# Designing a nanobody against ferrous iron transport protein A

An arginine extends from one strand of ferrous iron transport protein A, from unclassified Deltaproteobacteria, at a site that also takes in the end of the target chain. All structures and outcomes here come from a model, so they are plausible predictions that no experiment has checked.

Target sequence: MMKYTPLPTPTVTSNEPIELSSLSVGDAAVITSVIQDSTMRRLQALGFVPGTAIRVIRRAPLGDPTEYELRGTRISLRKNEARRIRIQLSA

Starting nanobody: QVQLQESGGGLVQAGGSLRLSCAASGTIDSSSNMGWYRQAPGKERELVAGILPSGYALYADSVKGRFTISRDNAKNTVYLQMNSLKPEDTAVYYCAVRTFTGGYTLEEYLYWGQGTQVTVSS

This is the structural model for those sequences.
Amino acid sequence: MMKYTPLPTPTVTSNEPIELSSLSVGDAAVITSVIQDSTMRRLQALGFVPGTAIRVIRRAPLGDPTEYELRGTRISLRKNEARRIRIQLSA
Amino acid sequence: QVQLQESGGGLVQAGGSLRLSCAASGTIDSSSNMGWYRQAPGKERELVAGILPSGYALYADSVKGRFTISRDNAKNTVYLQMNSLKPEDTAVYYCAVRTFTGGYTLEEYLYWGQGTQVTVSS
């Protein structure tokens, strides 16, 4: 049990996980999980880990990539990358 | 500091409707998420619905199709329209706001209202 887990927000049971790529510019959320593969290990090292708050900053004119803010830095992800990150939408 | 005030609860017959409102006092970040939770006696608090500033909404399966969440960003107010109410919906309903504040490190804070009782009689 992690003492620094965000305040208890019950997990909403839905048919599909909520992907980071579903957020619009100006939205914010907290990461709940990341699909494990070799690309995601690098992103996890940059701070894409459960419990991290993330904000959508801007989207490129063609709709991809999207720039996110987390842990005091800005990182652009392509939609395929952002789809591997699950987020908590509910307050 | 954010304070939340719910209103709109009460006693209603099965099949009826209620509309809950929750106004947030103080300044909240434009990225703040708002939502409704409920807690029936002897049960854990559960998410009912959540809504992002963009209007993207999520619902618990038990209320989907019957409840509609909405928000007025200018008034920092979130609403829950509850239709086709069932006795199983009886609970204390809590407004919640998740803010994202801080300078160079984004900080998340969760605020709760005091709750409003909804009782659905058969």

Numbering runs sequentially along each chain and follows no antibody scheme. Every swap is in the binder, and each mutant is compared with the parent sequence, the best design up to that point.

1. The binder's Ser54, in CDR2, hydrogen-bonds to target Asp27, while Leu110, in CDR3, rests against target Ala91. What do p.Ser54His and p.Leu110Arg do together? Result: Computed binding goes down, and the model cannot place the mutant reliably. Histidine may be too large for serine's bonding geometry, or arginine may suit the small nonpolar alanine poorly.

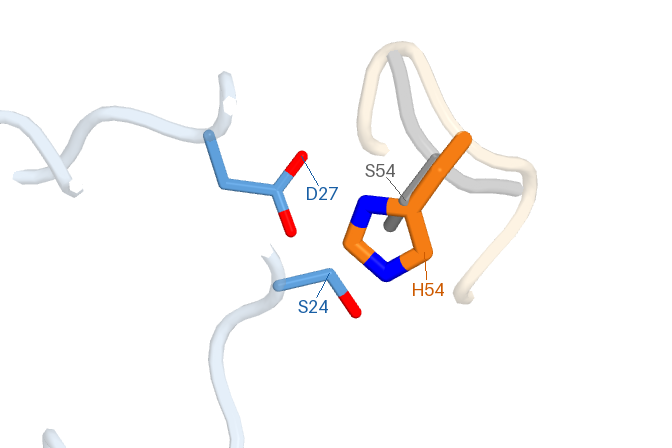
The p.Ser54His swap near target Ser24 and Asp27, with the old side chain gray, the new one orange and target residues blue. These views use one predicted model apiece and draw its polar contacts as dashes; the text goes by what most predictions agree on, which may be fewer bonds.

2. In CDR3, Arg98 bonds to the backbone of target Ser90 and lies against Ala91. How does p.Arg98Val fare? Result: The prediction is about level, and the parent sequence stays. The binder shifts, with Val98 and Glu108 meeting target Ser90 and Tyr56 reaching target Ile18 and Ser22. These gains may offset the loss of two hydrogen bonds elsewhere and of binder Asp29's salt bridge to target Arg55.

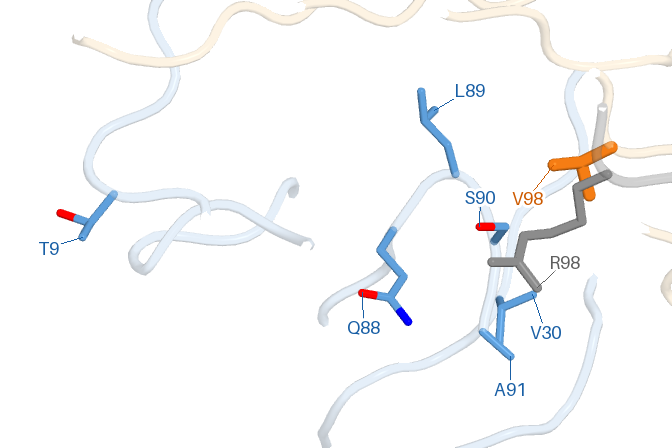
The p.Arg98Val swap among target Val30, Ser90 and Ala91.

3. CDR2's Pro53 grazes target Gly26 and Asp27, next to Ser54 and its bonds to Asp27. What follows from p.Pro53Glu with p.Ser54Ile? Result: This mutant is expected to be a weaker binder and has no dependable pose. Isoleucine lacks serine's hydroxyl, and glutamate brings negative charge near an aspartate, so either could be responsible.

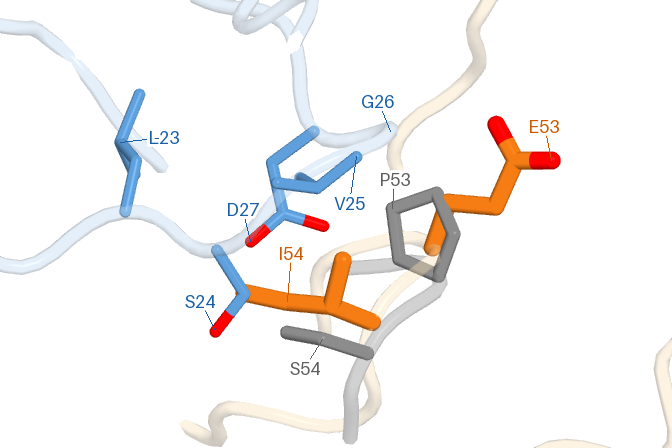
The p.Pro53Glu and p.Ser54Ile swaps beside target Gly26 and Asp27.

4. Leu58 in CDR2 touches target Val12, and Tyr104 in CDR3 makes a backbone-to-backbone hydrogen bond with target Gly72. Where do p.Leu58Arg and p.Tyr104Ala lead? Result: The mutant comes out ahead in the prediction and becomes the parent sequence. Arg58 lies along target Asn15, Ile18 and Leu89, and Tyr56 also reaches Ile18, although Asp29 loses its salt bridge. Ala104 keeps the backbone bond, which needs no ring. Arginine's reach may help, but neither swap is tested alone.

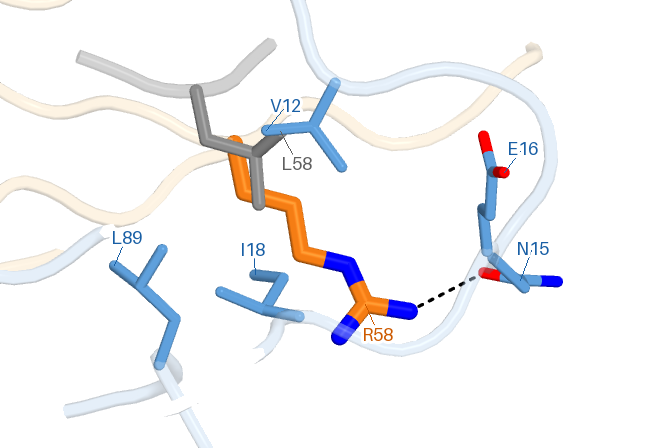
The p.Leu58Arg swap with target Val12, Asn15, Ile18 and Leu89.

5. CDR3's Phe100 covers target Ala28, Ala29, Val30 and Ala53, and its backbone bonds to Arg55. Ala57 in CDR2 has no lasting contact. What happens with p.Ala57Ile and p.Phe100Thr? Result: Computed binding goes down sharply, and no convincing pose emerges. Threonine is probably too small and polar to cover that nonpolar patch, though Ile57 may contribute.

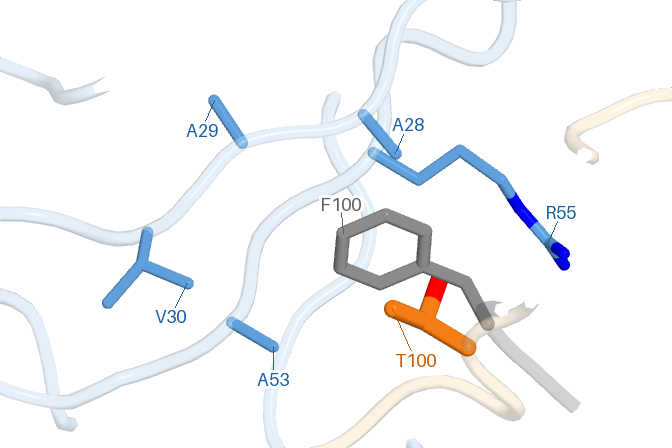
The p.Phe100Thr swap at target Ala28, Ala29, Val30 and Ala53.

6. Pro53 only brushes target Gly26 and Asp27, as CDR3's Thr105 does target Gly72. What is the effect of p.Pro53Leu with p.Thr105Ser? Result: A stronger binder is expected, and both swaps are carried forward. Leu53 settles against Gly26, Ser105 remains marginal, and Phe100 loses its backbone bond to target Arg55. Added packing or a less constrained CDR2 could explain the gain, but the pair cannot be separated.

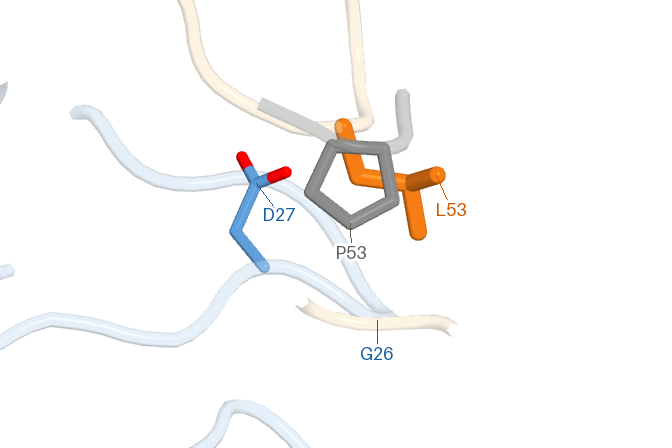
The p.Pro53Leu swap next to target Gly26 and Asp27.

7. Asn33 in CDR1 hydrogen-bonds to the backbone of target Ala28, while Tyr59 in CDR2 makes no steady contact. How do p.Asn33Phe and p.Tyr59Met compare? Result: They come out behind in the prediction. The binder moves, putting Phe33 on target Leu89 and Ser90 and Met59 faintly on Asn15, while framework Tyr37 loses its packing on target Ala91. The ring cannot replace the amide's hydrogen bond, which may outweigh the new contacts.

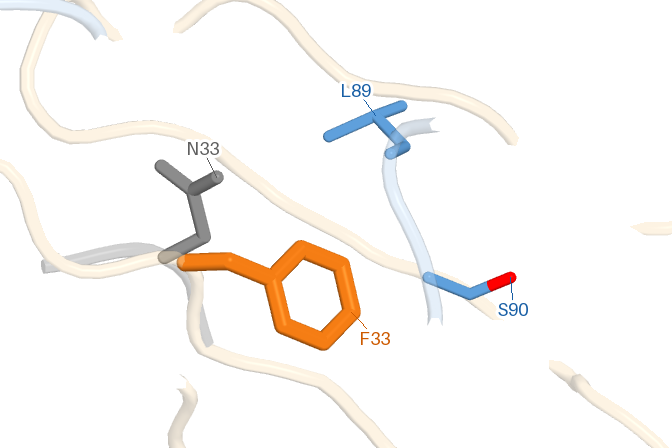
The p.Asn33Phe swap by target Leu89 and Ser90.

8. Glu108 in CDR3 lies against target Val30. What does p.Glu108Asn do by itself? Result: Computed binding goes up, and this mutant becomes the parent sequence. Asn108 only skims target Val30 and Ala53. Binder Thr101 gains a backbone bond to target Arg55, while Leu53 leaves Gly26. Removing a charge from beside a nonpolar patch plausibly helps, since a carboxylate is costly to shield from water.

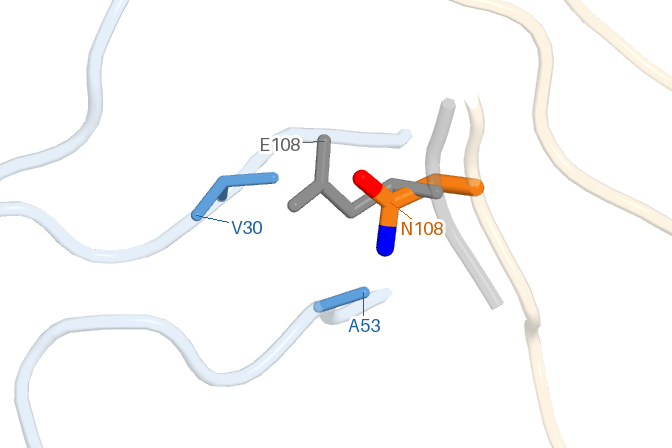
The p.Glu108Asn swap near target Val30 and Ala53.

9. CDR1's Ser31 now just brushes target Gly26 and Ala28, and CDR2's Gly50 brushes target Leu89. What comes of p.Ser31Asn with p.Gly50Phe? Result: The model expects a weaker binder. Asn31 bonds to the backbone of Gly26 and Phe50 meets target Ile18 and Leu89, but the pose moves and Tyr56 leaves target Ser22. A ring in place of glycine may wedge the binder out of position.

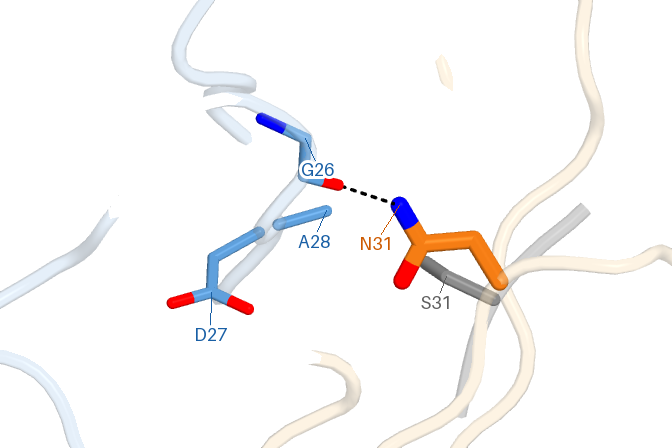
The p.Ser31Asn swap facing target Gly26, Asp27 and Ala28.

10. Leu106 in CDR3 sits on target Ala53, Ile54 and Arg55, and Met34 in CDR1 hardly reaches target Ser90. What do p.Met34Tyr and p.Leu106Gln bring? Result: Computed binding is essentially unchanged, so neither is kept. Tyr34 stays marginal, while Gln106 bonds to the backbone of Ala53 and touches target Arg71. Ser31 and Asn33 gain hydrogen bonds, and Thr101 loses one. Polar contacts seem to compensate for leucine's packing.

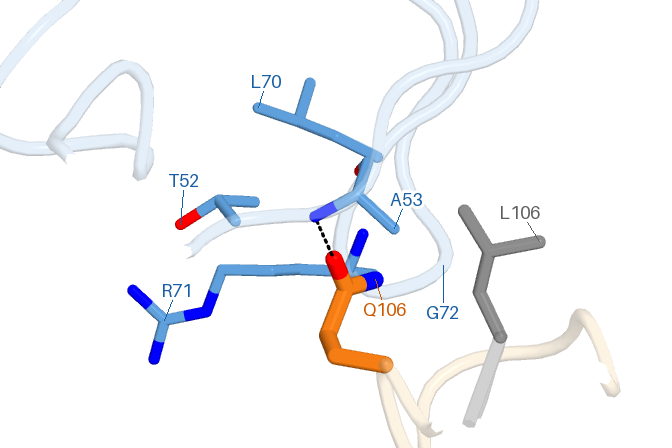
The p.Leu106Gln swap with target Ala53 and Arg71.

11. The binder's Arg58 rests on target Ile18, and Leu110 on target Ala91. How does p.Arg58His with p.Leu110Ile perform? Result: In the prediction, it comes out behind. The pose changes, with His58 against target Val12, Leu89 and Ser90, while Ile110 still meets Ala91. Histidine may be too short to reach Ile18, although isoleucine's different branching could also matter.

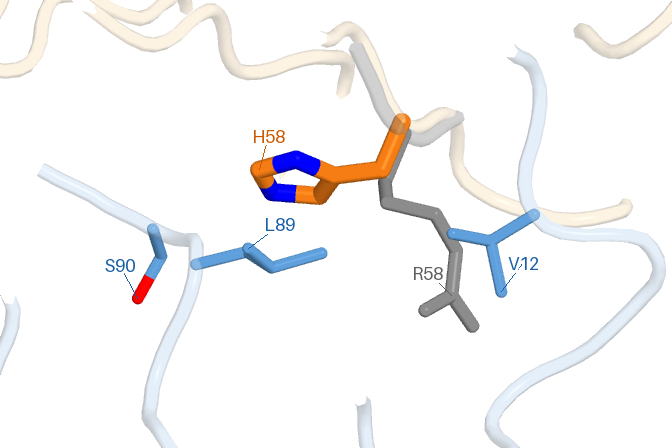
The p.Arg58His swap among target Val12, Leu89 and Ser90.

12. Phe100 and Leu106 of the binder together cover target Ala28 to Val30 and Ala53 to Arg55. What about p.Phe100Leu with p.Leu106Ala? Result: A much weaker binder is expected. Leu100 reaches only Ala28 and Ala29, Ala106 merely grazes target Arg71, and Thr101 loses its bond to Arg55. Shrinking both side chains probably leaves too much of the two strands uncovered.

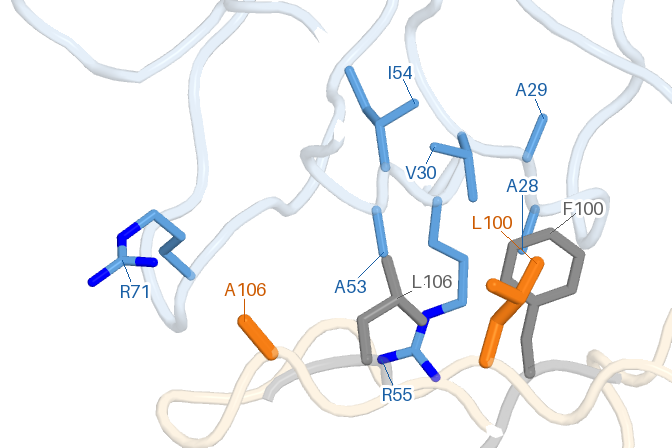
The p.Phe100Leu and p.Leu106Ala swaps over target Ala28 to Val30 and Ala53 to Arg55.

13. In CDR3, Ala96 lightly touches target Ser90 and Leu110 contacts target Ala91. What do p.Ala96Pro and p.Leu110Tyr yield? Result: The mutant falls far behind in the prediction, with no reliable placement. Proline may distort the strand leading into CDR3, or tyrosine may crowd the target's chain end.

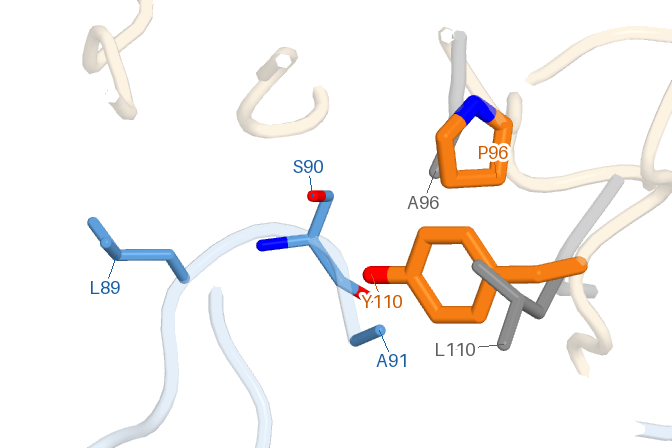
The p.Ala96Pro and p.Leu110Tyr swaps near target Leu89, Ser90 and Ala91.

14. Leu52 in CDR2 nestles against target Leu23 and Asp27. How does p.Leu52His fare alone? Result: Computed binding goes down steeply. In a shifted pose, His52 retains both neighbors and adds target Leu89, and Ser31 bonds to target Arg55. These contacts do not explain the drop, but a flat, polar ring may fit between the target's leucines less well than an aliphatic chain.

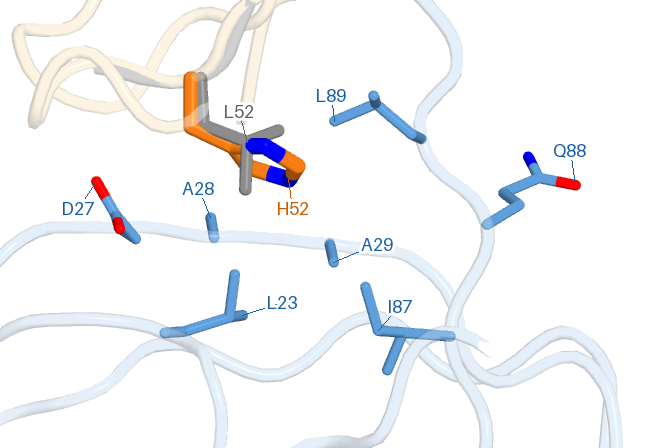
The p.Leu52His swap beside target Leu23, Asp27 and Leu89.

15. The binder's Asn33 bonds to the backbone of target Ala28 and touches Ser90, while Gly50 skims target Leu89. What happens with p.Asn33Asp and p.Gly50Pro? Result: This mutant is expected to bind more weakly. Pro50 contacts Leu89, but Asp33 keeps only faint contacts, and Tyr37 loses its bond to Ser90. Aspartate lacks the amide's hydrogen-bond donor, a likely cost, though proline may also strain CDR2.

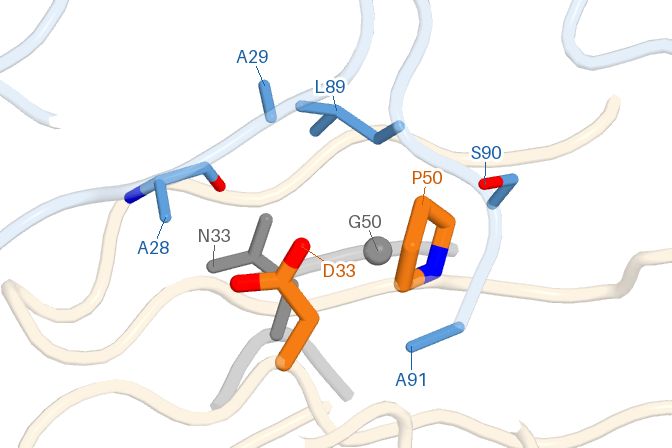
The p.Asn33Asp and p.Gly50Pro swaps with target Ala28, Leu89 and Ala91.

16. Binder Arg98 now lies on target Val30 and Ser90, bonding to the latter's backbone, and the backbone of CDR3's Gly102 bonds to target Arg55. Where do p.Arg98Ala and p.Gly102Gln lead? Result: Computed binding goes down. The binder shifts, Ala98 touches only Ser90, and Gln102 leans on Arg55. Positions 101 and 102 both lose their backbone bonds, and Tyr37 loses its bond to Ser90. Since valine was tolerated at 98 earlier, the cause may be alanine's smallness or the loss of glycine's flexibility.

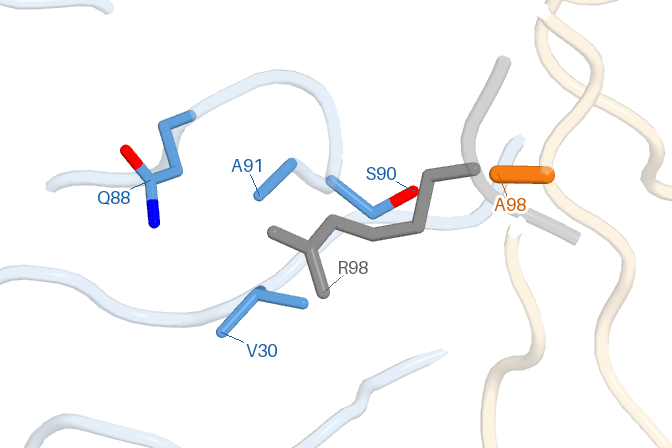
The p.Arg98Ala swap near target Val30, Ser90 and Ala91.

17. Gly103 in CDR3 is in slight contact with target Arg55 and Glu69. What does p.Gly103Glu do? Result: The swap comes out behind in the prediction. Glu103 forms no salt bridge with Arg55 and only grazes Glu69, although binder Leu53 and Tyr109 pick up contacts. Like charges may repel, or the loop may need glycine's backbone freedom.

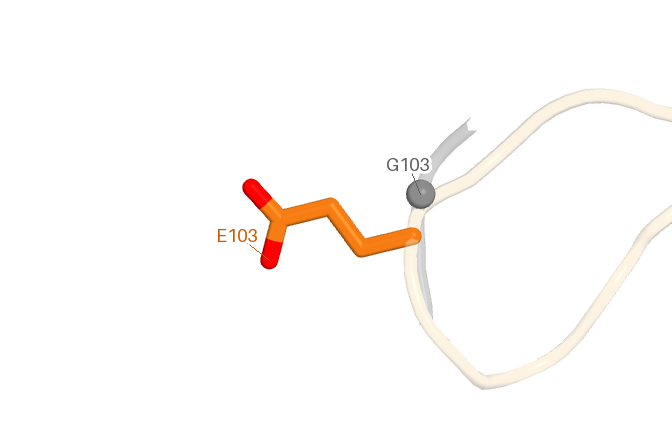
A close-up of p.Gly103Glu, with no target residue near enough to be drawn.

18. Binder Ser31 brushes target Gly26 and Ala28, and Phe100 spans target Ala28, Ala29, Val30 and Ala53. What is the effect of p.Ser31Asp with p.Phe100Ala? Result: The mutant is expected to be a far weaker binder, and its pose is unresolved. Losing the ring is the likelier cause, in line with the other swaps at 100, but Asp31 also brings negative charge near target Asp27.

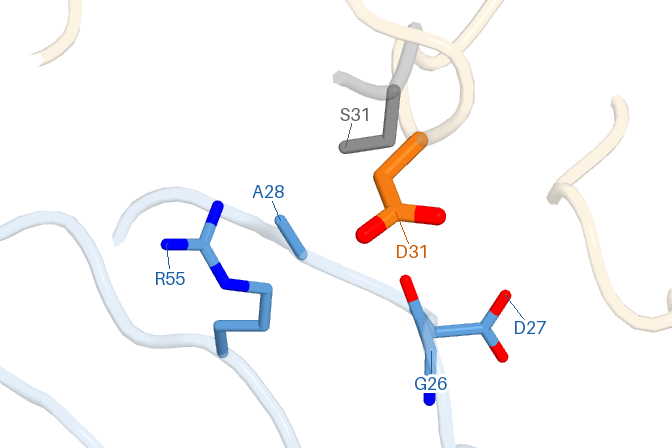
The p.Ser31Asp swap by target Gly26, Asp27, Ala28 and Arg55.

The best design is mutant 8, which carries p.Pro53Leu, p.Leu58Arg, p.Tyr104Ala, p.Thr105Ser and p.Glu108Asn. It comes out far ahead of the starting nanobody in the prediction, with moderate confidence in its interface.

Final sequence: QVQLQESGGGLVQAGGSLRLSCAASGTIDSSSNMGWYRQAPGKERELVAGILLSGYARYADSVKGRFTISRDNAKNTVYLQMNSLKPEDTAVYYCAVRTFTGGASLENYLYWGQGTQVTVSS

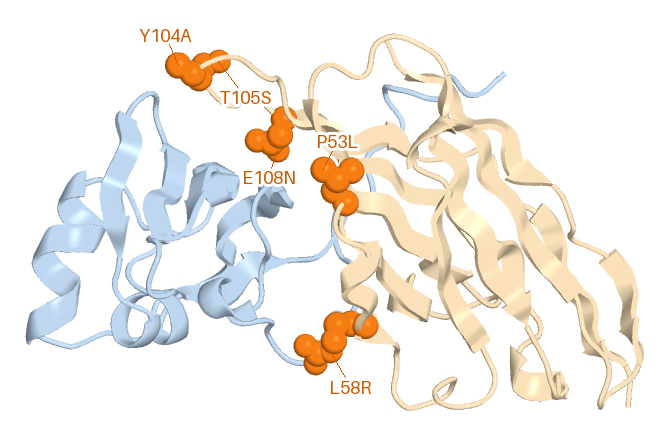
The final complex, with the target pale blue, the binder pale orange and the side chains that differ from the start as orange spheres.

The predictions favor a binder that covers the target's nonpolar patch at Ala28, Ala29, Val30 and Ala53 with a large side chain such as Phe100. Every mutant lacking that ring falls far behind, though each carries a second swap. Next to it, binder position 106 appears to need the reach of leucine or glutamine, and neutral asparagine is preferred to glutamate at 108. Glycines at binder positions 102 and 103 suit the stretch of CDR3 that meets target Arg55, while alanine suffices at 104 for the backbone bond to target Gly72.

Around target Leu23, Asp27 and Ala28, the model favors the binder's aliphatic Leu52 and the small hydrogen-bonding Ser54 and Asn33. The binder's long Arg58 reaches target Ile18, and Tyr37, Arg98 and Leu110 hold the target's chain end at Ser90 and Ala91. The clearest swaps to avoid are histidine at 52 and glutamate at 103. Paired swaps also argue against bulk at 50 and 54, proline at 96, and acidic residues near target Asp27.